# Nanobody variants against a restriction endonuclease S subunit

A tryptophan in a loop near the N-terminus marks this site on restriction endonuclease subunit S from the Terrabacteria group. Nearby runs a helix bearing aromatic, aliphatic and charged side chains.

Target sequence: MEFSIAWEQRKVYEIADRFDNLRVPVAANLRVAGETPYYGANGIQDYVDGYTHDGEYVLVAEDGASDLKNYPVNYVNGRIWVNNHAHVLQGKNNIASNRFLSYAISLANIESVLVGGGRAKLNADVMMNLNIDLPTYKEQCRVAEYFSNLDNLITLHQREF

Starting nanobody (VHH): QWQLVESGGGLVQAGGSLRLSCTASGFTSNVFFVGWYRQTAGNEREWVAFIFRNGKTIYADSVKGRFTISRDNAKNTVYLQMNSLKPEDTAVYYCATLAVNDGGLYDYWGQGTPVTVSS

Modelled complex:
Amino acid sequence: MEFSIAWEQRKVYEIADRFDNLRVPVAANLRVAGETPYYGANGIQDYVDGYTHDGEYVLVAEDGASDLKNYPVNYVNGRIWVNNHAHVLQGKNNIASNRFLSYAISLANIESVLVGGGRAKLNADVMMNLNIDLPTYKEQCRVAEYFSNLDNLITLHQREF
Amino acid sequence: QWQLVESGGGLVQAGGSLRLSCTASGFTSNVFFVGWYRQTAGNEREWVAFIFRNGKTIYADSVKGRFTISRDNAKNTVYLQMNSLKPEDTAVYYCATLAVNDGGLYDYWGQGTPVTVSS
Repeated sequence: MEFSIAWEQRKVYEIADRFDNLRVPVAANLRVAGETPYYGANGIQDYVDGYTHDGEYVLVAEDGASDLKNYPVNYVNGRIWVNNHAHVLQGKNNIASNRFLSYAISLANIESVLVGGGRAKLNADVMMNLNIDLPTYKEQCRVAEYFSNLDNLITLHQREF
Repeated sequence: QWQLVESGGGLVQAGGSLRLSCTASGFTSNVFFVGWYRQTAGNEREWVAFIFRNGKTIYADSVKGRFTISRDNAKNTVYLQMNSLKPEDTAVYYCATLAVNDGGLYDYWGQGTPVTVSS
């Protein structure tokens, strides 16, 4: 009897879409103050007027991550502004839960796939080719609910608005 | 159904080491993580260390750098290596798992193994 039975392994590109094309970097002195969270690699840097994305997303640090062992991943739902230092993912409808995806990516060993030589960076192609152990959509939702109740006990990055 | 059996607990002097084992048997399940919790008398169980399907490990702040969780899938066994033990590590240690089976989410617990760290 095996301790672990394999879930289906899927590449991120098979289960999620990337919305990096909507990102807009704005220098701090040019930002217009407002209520919308402005995201960089490590999370919220400012609050601005306007938004780049509106919906449920998973933000994954591209470059400038402050901790490579606890790699920055943020779950968001609502209007956000994203600069060019975080990748923007959304799970495909009824295939990948965004909350589950945020936990699964945050638990991936991203440090091992970063390219050495200078500032560490998670390239979009590398991120989209990460392997995710994927249970059924219903199971993903139940796992995500379980972890949301444990966030204060486990150091995982999750934000809701 | 899963059955979890902990072993390796006992009495040890402060600064010493113990290795706990958690062996799983029973029906096949998709395990999301296996973890160690501990409980002192009169308190709620607290998590100690988790190991996930992909081998990622996480630790409570109180044990980081002293405890190491590891896994041997061939033996269906998870280990907790406890080094530099302190009297405050005295507790009953429980192995627990979160598994997915037939569309349901299940948590399973062992009976516990007591650890006493004397000063």

Every structure and binding outcome here comes from computation, with no experiment behind it. Numbering is sequential along each chain.

At the start, the binder's CDR1 meets target F3, W7 and the helix around F147. CDR2 reaches target L107 and D133, and CDR3 lies along the helix from E139 to Y146. Each variant is built on the template, the best design so far, and its swaps carry forward only if it outranks that template.

## L105->Q

Per the model, L105->Q probably impairs recognition of the target. In CDR3, L105 rests against target R142 and V143, while the glutamine variant has no reliable pose. A polar amide is presumably a poor cover for the valine and the arginine's hydrocarbon stem.

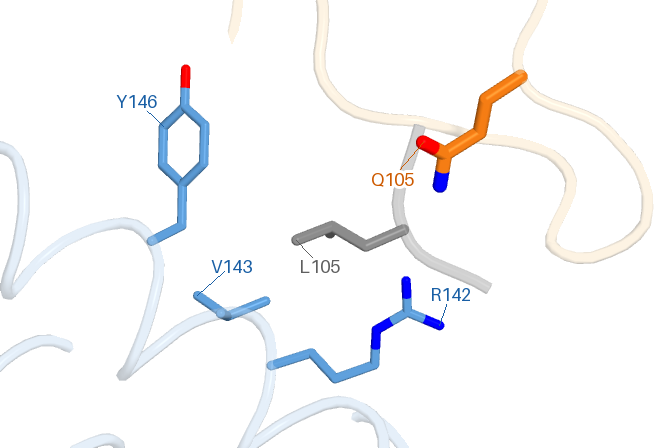
L105->Q overlaid on the template's pose near target R142, V143 and Y146, with the old side chain gray, the new one orange and target residues blue. Only one of the repeated predictions is pictured each time, with dashes for its possible hydrogen bonds; only those that persist from model to model count as bonds in the text.

## F27->L/F32->S

With F27->L/F32->S in place, predicted binding falls. In CDR1, F27 only grazes target M1, whereas F32 sits against target W7, V143 and F147. The variant cannot be placed with confidence. Serine may leave that hydrophobic patch uncovered, though neither swap is tested alone.

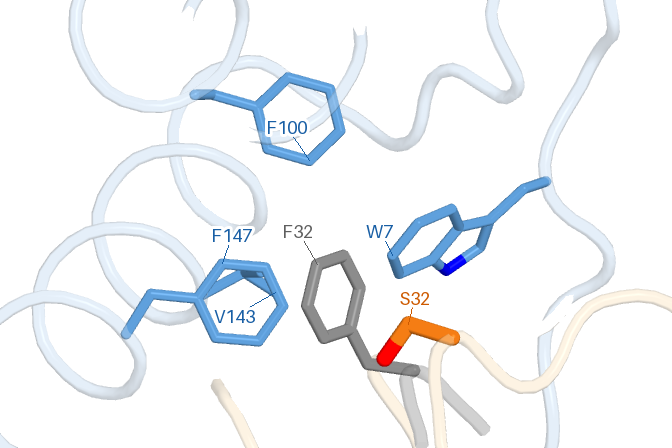
F32->S with target W7, F100, V143 and F147.

## S29->D

For the S29->D variant, the computed strength of binding persists. S29 in CDR1 brushes target S4, and aspartate finds no lasting partner. The backbone hydrogen bond from binder G103 to target E139 also disappears, at no evident cost. The template keeps serine.

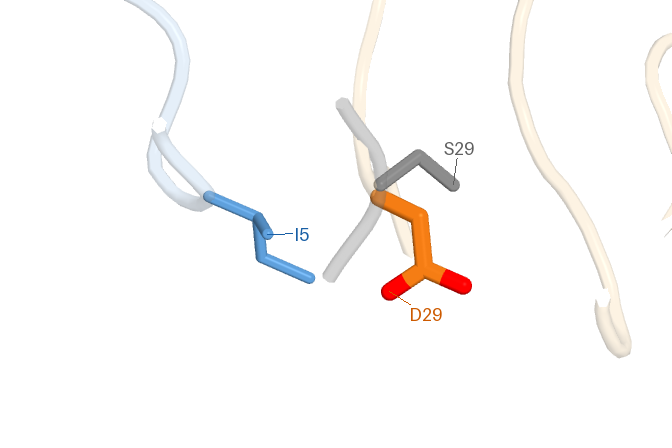
S29->D beside target I5.

## G26->A/R53->N/K56->D

The likely effect of G26->A/R53->N/K56->D is that modelled binding gets weaker. G26 in CDR1 hardly meets target M1. In CDR2, R53 lies on target W7 and forms a salt bridge with D133, while binder K56 leans on target L107 and hydrogen-bonds to the K69 backbone. No dependable pose emerges. The shorter CDR2 replacements plausibly lack the reach and positive charge for these contacts.

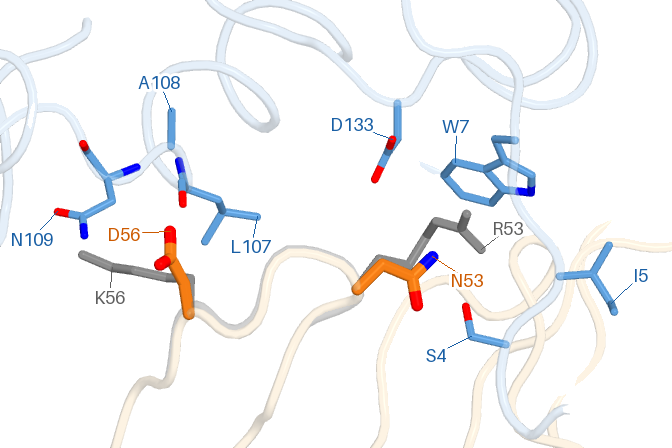
R53->N/K56->D overlaid on the template's pose near target W7, L107 and D133.

## F52->S/R53->H/N54->D

Per the model, F52->S/R53->H/N54->D probably impairs recognition, and the pose becomes uncertain. These CDR2 swaps remove the F52 ring from target L107 and F147 and take the arginine away from target D133. Aspartate also cannot donate a hydrogen bond, as binder N54 may do to the target L107 backbone. Any of these could contribute.

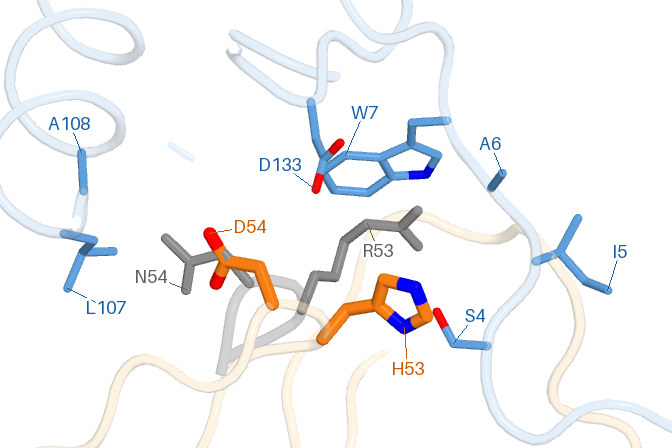
R53->H/N54->D overlaid on the template's pose near target W7, L107 and D133.

## D107->E

With D107->E in place, predicted binding rises. The CDR3 aspartate has no stable target contact, but glutamate lies against target Y146 and hydrogen-bonds to it. The charge is unchanged, so the gain seems to come from the reach of an extra methylene. This variant becomes the template.

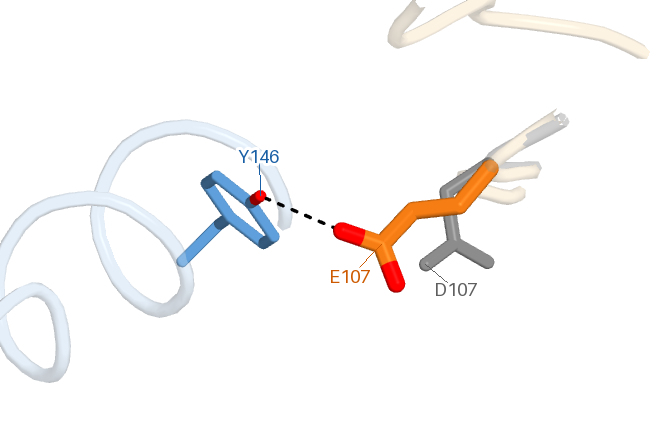
D107->E beside target Y146.

## F32->I/I58->T/N101->D

For the F32->I/I58->T/N101->D variant, the expected strength of binding grows. Binder I32 keeps target W7, V143 and F147 but gives up the phenylalanine's contact with target F100. In CDR2, T58 only skims target L153, where isoleucine packed. In CDR3, D101 keeps a faint contact with target E139 and drops those with M1, E2 and F3.

The pose shifts, and these lighter contacts do not explain the gain or single out a swap. All three enter the template.

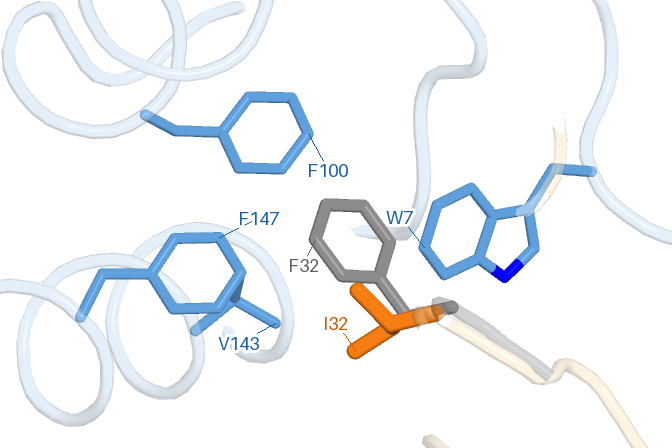
F32->I with target W7, F100, V143 and F147.

## I32->V/V100->F/D102->S

The likely effect of I32->V/V100->F/D102->S is weaker predicted binding. Binder V32 keeps isoleucine's partners. In CDR3, F100 adds target V143 to valine's contacts with W7 and E139, and binder S102 loses a marginal touch on target E139. Binder L105 trades target Y146 for V143, and binder G103 loses its bond to target E139. The larger ring may be displacing the loop.

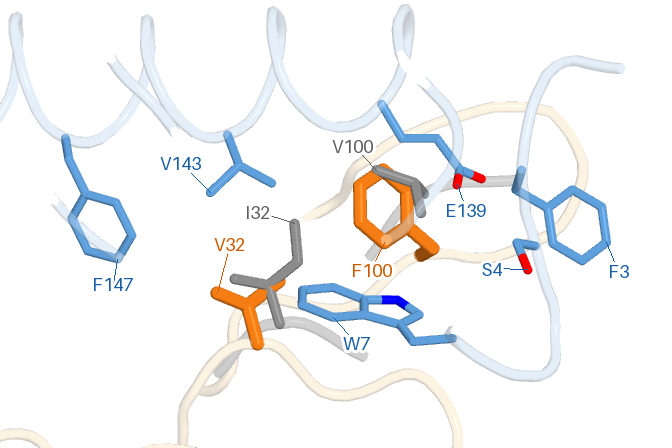
I32->V/V100->F with target W7, E139, V143 and F147.

## F50->W

Per the model, F50->W probably impairs recognition of the target. F50 in CDR2 lies against target L150 and L153, while tryptophan meets L156 instead. Binder K56 gains a hydrogen bond to the target S106 backbone, but binder Y37 loses its bond to target Y146. On this template, the indole apparently fails to settle where the phenyl ring sits.

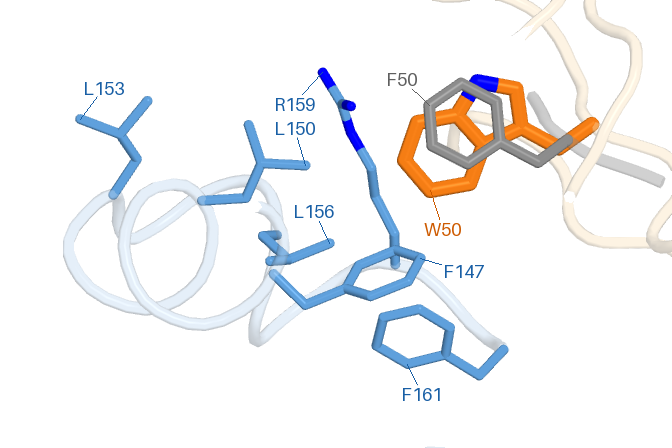
F50->W with target F147, L150, L153 and L156.

## S29->F/V100->F

With S29->F/V100->F in place, computed binding falls sharply. Binder F29, like serine, scarcely reaches target S4. Binder F100 again adds target V143, and binder K56 bonds to the target S106 backbone. However, CDR3 loses the G103 backbone bonds to target E139 and R142, along with L105's contact with target Y146. Both V100->F variants disturb this loop, which suggests crowding, though neither isolates the swap.

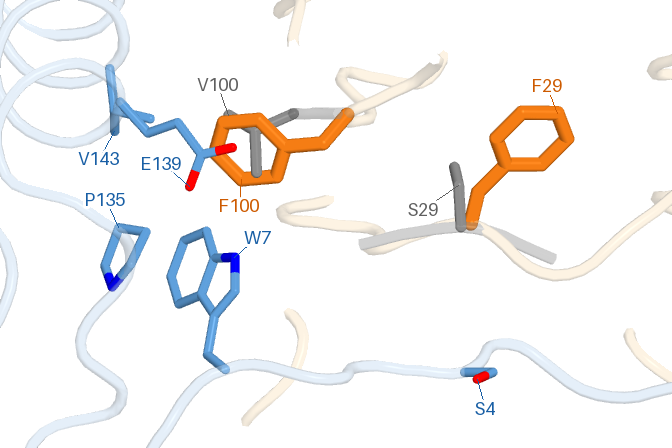
S29->F/V100->F with target S4, W7, E139 and V143.

## I32->W/V100->Y/E107->D

For the I32->W/V100->Y/E107->D variant, the modelled strength of binding shrinks greatly, leaving no trustworthy pose. Binder I32 and V100 both touch target W7, where large rings may compete for room. E107->D also undoes the extension that reaches target Y146.

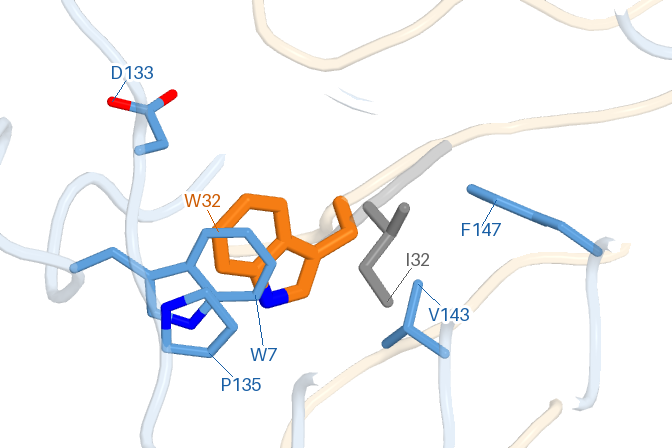
I32->W overlaid on the template's pose near target W7, V143 and F147.

## N30->Y/F52->M/G103->H

The likely effect of N30->Y/F52->M/G103->H is that predicted binding gets much weaker. In the template, N30 in CDR1 bonds to target S4 and rests on W7. Binder F52 covers target L107 and F147, and binder G103 bonds through its backbone to target E139 and R142. With every CDR altered and no reliable pose, the cause stays open.

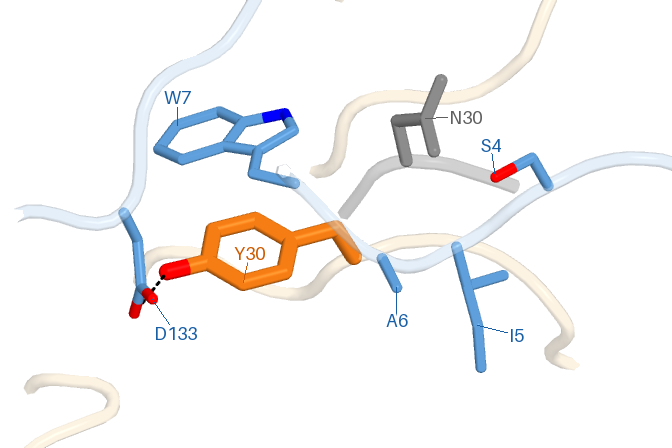
N30->Y with target S4, W7 and D133.

## I32->W/V34->R

Per the model, I32->W/V34->R probably impairs recognition severely. Binder I32 fits against target W7, V143 and F147, and its CDR1 neighbor V34 touches target M1. The variant has no convincing placement. Excess bulk at 32, a charge in nonpolar surroundings at 34, or both could be responsible.

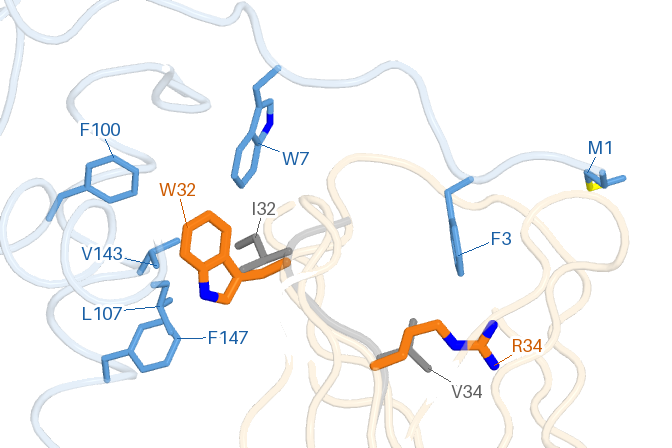
I32->W/V34->R with target M1, F3, W7 and F147.

## E107->H

With E107->H in place, expected binding falls steeply, and the pose is unresolved. This lone swap removes the glutamate that touches and hydrogen-bonds to target Y146. A stiffer, mostly neutral imidazole presumably cannot stand in for a carboxylate on a flexible arm.

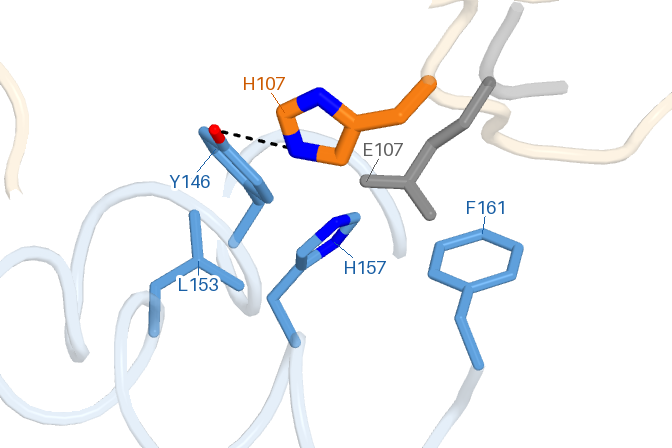
E107->H with target Y146, L153 and H157.

## V34->Y/F50->H/E107->N

For the V34->Y/F50->H/E107->N variant, the predicted strength of binding shrinks markedly. The replaced residues meet target M1, the L150 and L153 pair, and Y146, respectively, and no firm pose remains. Asparagine is as short as aspartate and may miss Y146, but the bulkier Y34 and more polar H50 in the binder could matter too.

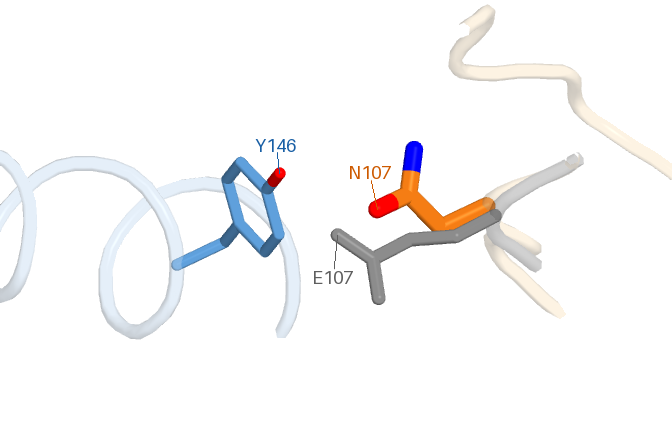
E107->N overlaid on the template's pose beside target Y146.

## T58->Y

The likely effect of T58->Y is far weaker computed binding. Binder T58 makes only glancing contact with target L153, so lost contacts hardly explain the drop. Isoleucine and threonine are both accommodated here, and tyrosine may be too large, but there is no credible pose to confirm it.

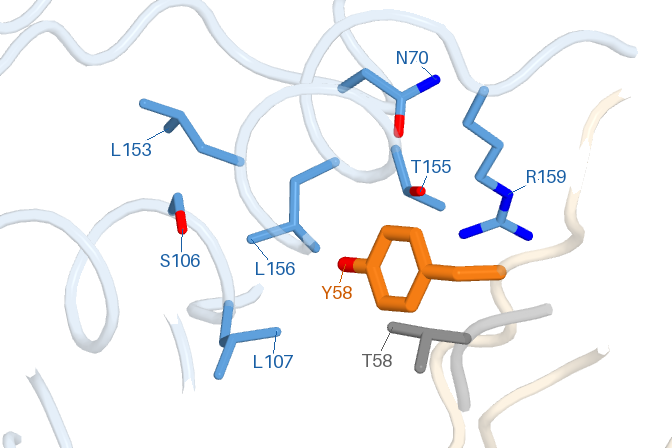
T58->Y with target S106, L107, L153 and L156.

## I32->T/F33->Y

Per the model, I32->T/F33->Y probably impairs recognition badly, and the binder's placement becomes unclear. Each swap brings a hydroxyl into a hydrophobic CDR1 contact: I32 faces target W7, V143 and F147, and binder F33 faces target Y146 and F147. Burying hydroxyls without partners is costly, which may account for the result.

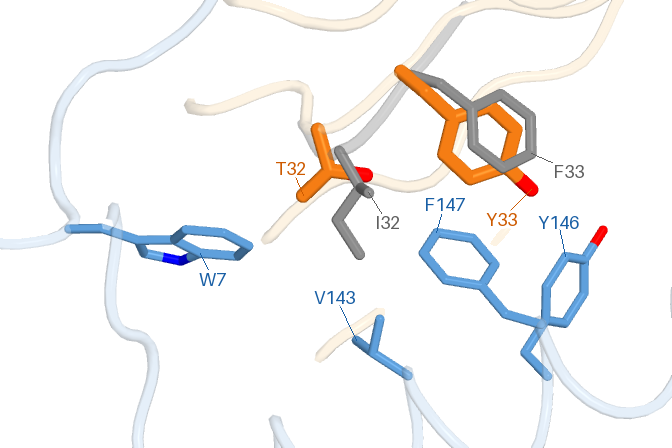
I32->T/F33->Y overlaid on the template's pose near target W7, V143, Y146 and F147.

## I32->V/F50->W

With I32->V/F50->W in place, predicted binding rises. Binder V32 retains target W7, V143 and F147, while binder W50 lies on target F147 and L150, in place of phenylalanine's L150 and L153. Hydrogen bonds from binder Y37 to target Y146 and from binder G103 to target R142 are lost.

F50->W alone ranks below the same template, so valine makes the difference when tryptophan is present. Perhaps the smaller side chain lets the binder sit so that the indole reaches target F147. Both swaps are kept.

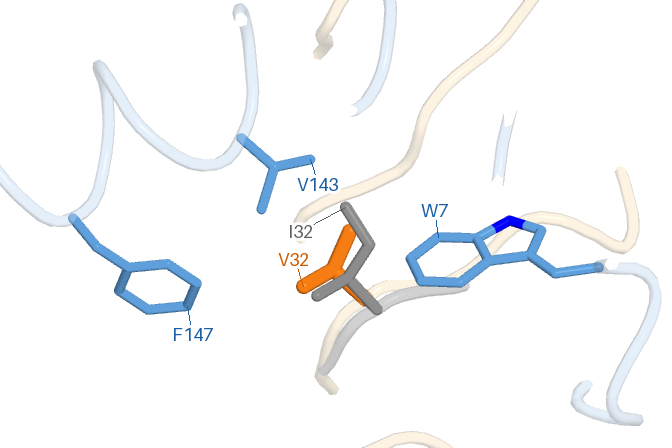
I32->V with target W7, V143 and F147.

## The resulting design

The best design of the series carries F32->V/F50->W/I58->T/N101->D/D107->E. It ranks far above the start in predicted binding, and its interface is modelled with moderate confidence.

Final sequence: QWQLVESGGGLVQAGGSLRLSCTASGFTSNVVFVGWYRQTAGNEREWVAWIFRNGKTTYADSVKGRFTISRDNAKNTVYLQMNSLKPEDTAVYYCATLAVDDGGLYEYWGQGTPVTVSS

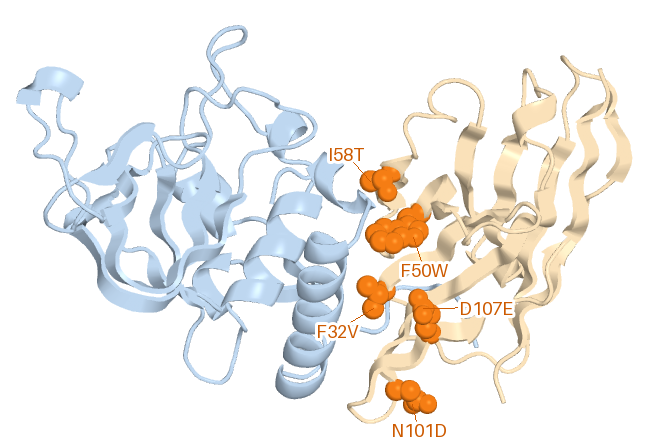
The whole final complex, with the target pale blue, the binder pale orange and side chains that differ from the start as orange spheres.

## What this target wants

The predictions favor hydrophobic cover over target W7, V143, Y146, F147 and L150. The binder supplies it with a compact branched residue at 32, phenylalanine at 33, valine at 100 and leucine at 105. Sizes are best chosen together, since binder W50 is favored with V32 and disfavored with I32.

Among polar contacts, the clearest preference is glutamate at binder 107, long enough to reach target Y146. Evidence from grouped swaps also supports keeping CDR2's F52, R53, N54 and K56, which engage target L107, F147, W7, D133 and the K69 backbone.

On the binder, the predictions disfavor glutamine at 105, histidine or aspartate at 107, and tyrosine at 58. Variants with polar residues or tryptophan at 32, large residues at 34, or aromatics at 100 also fare poorly, although those swaps always come with others.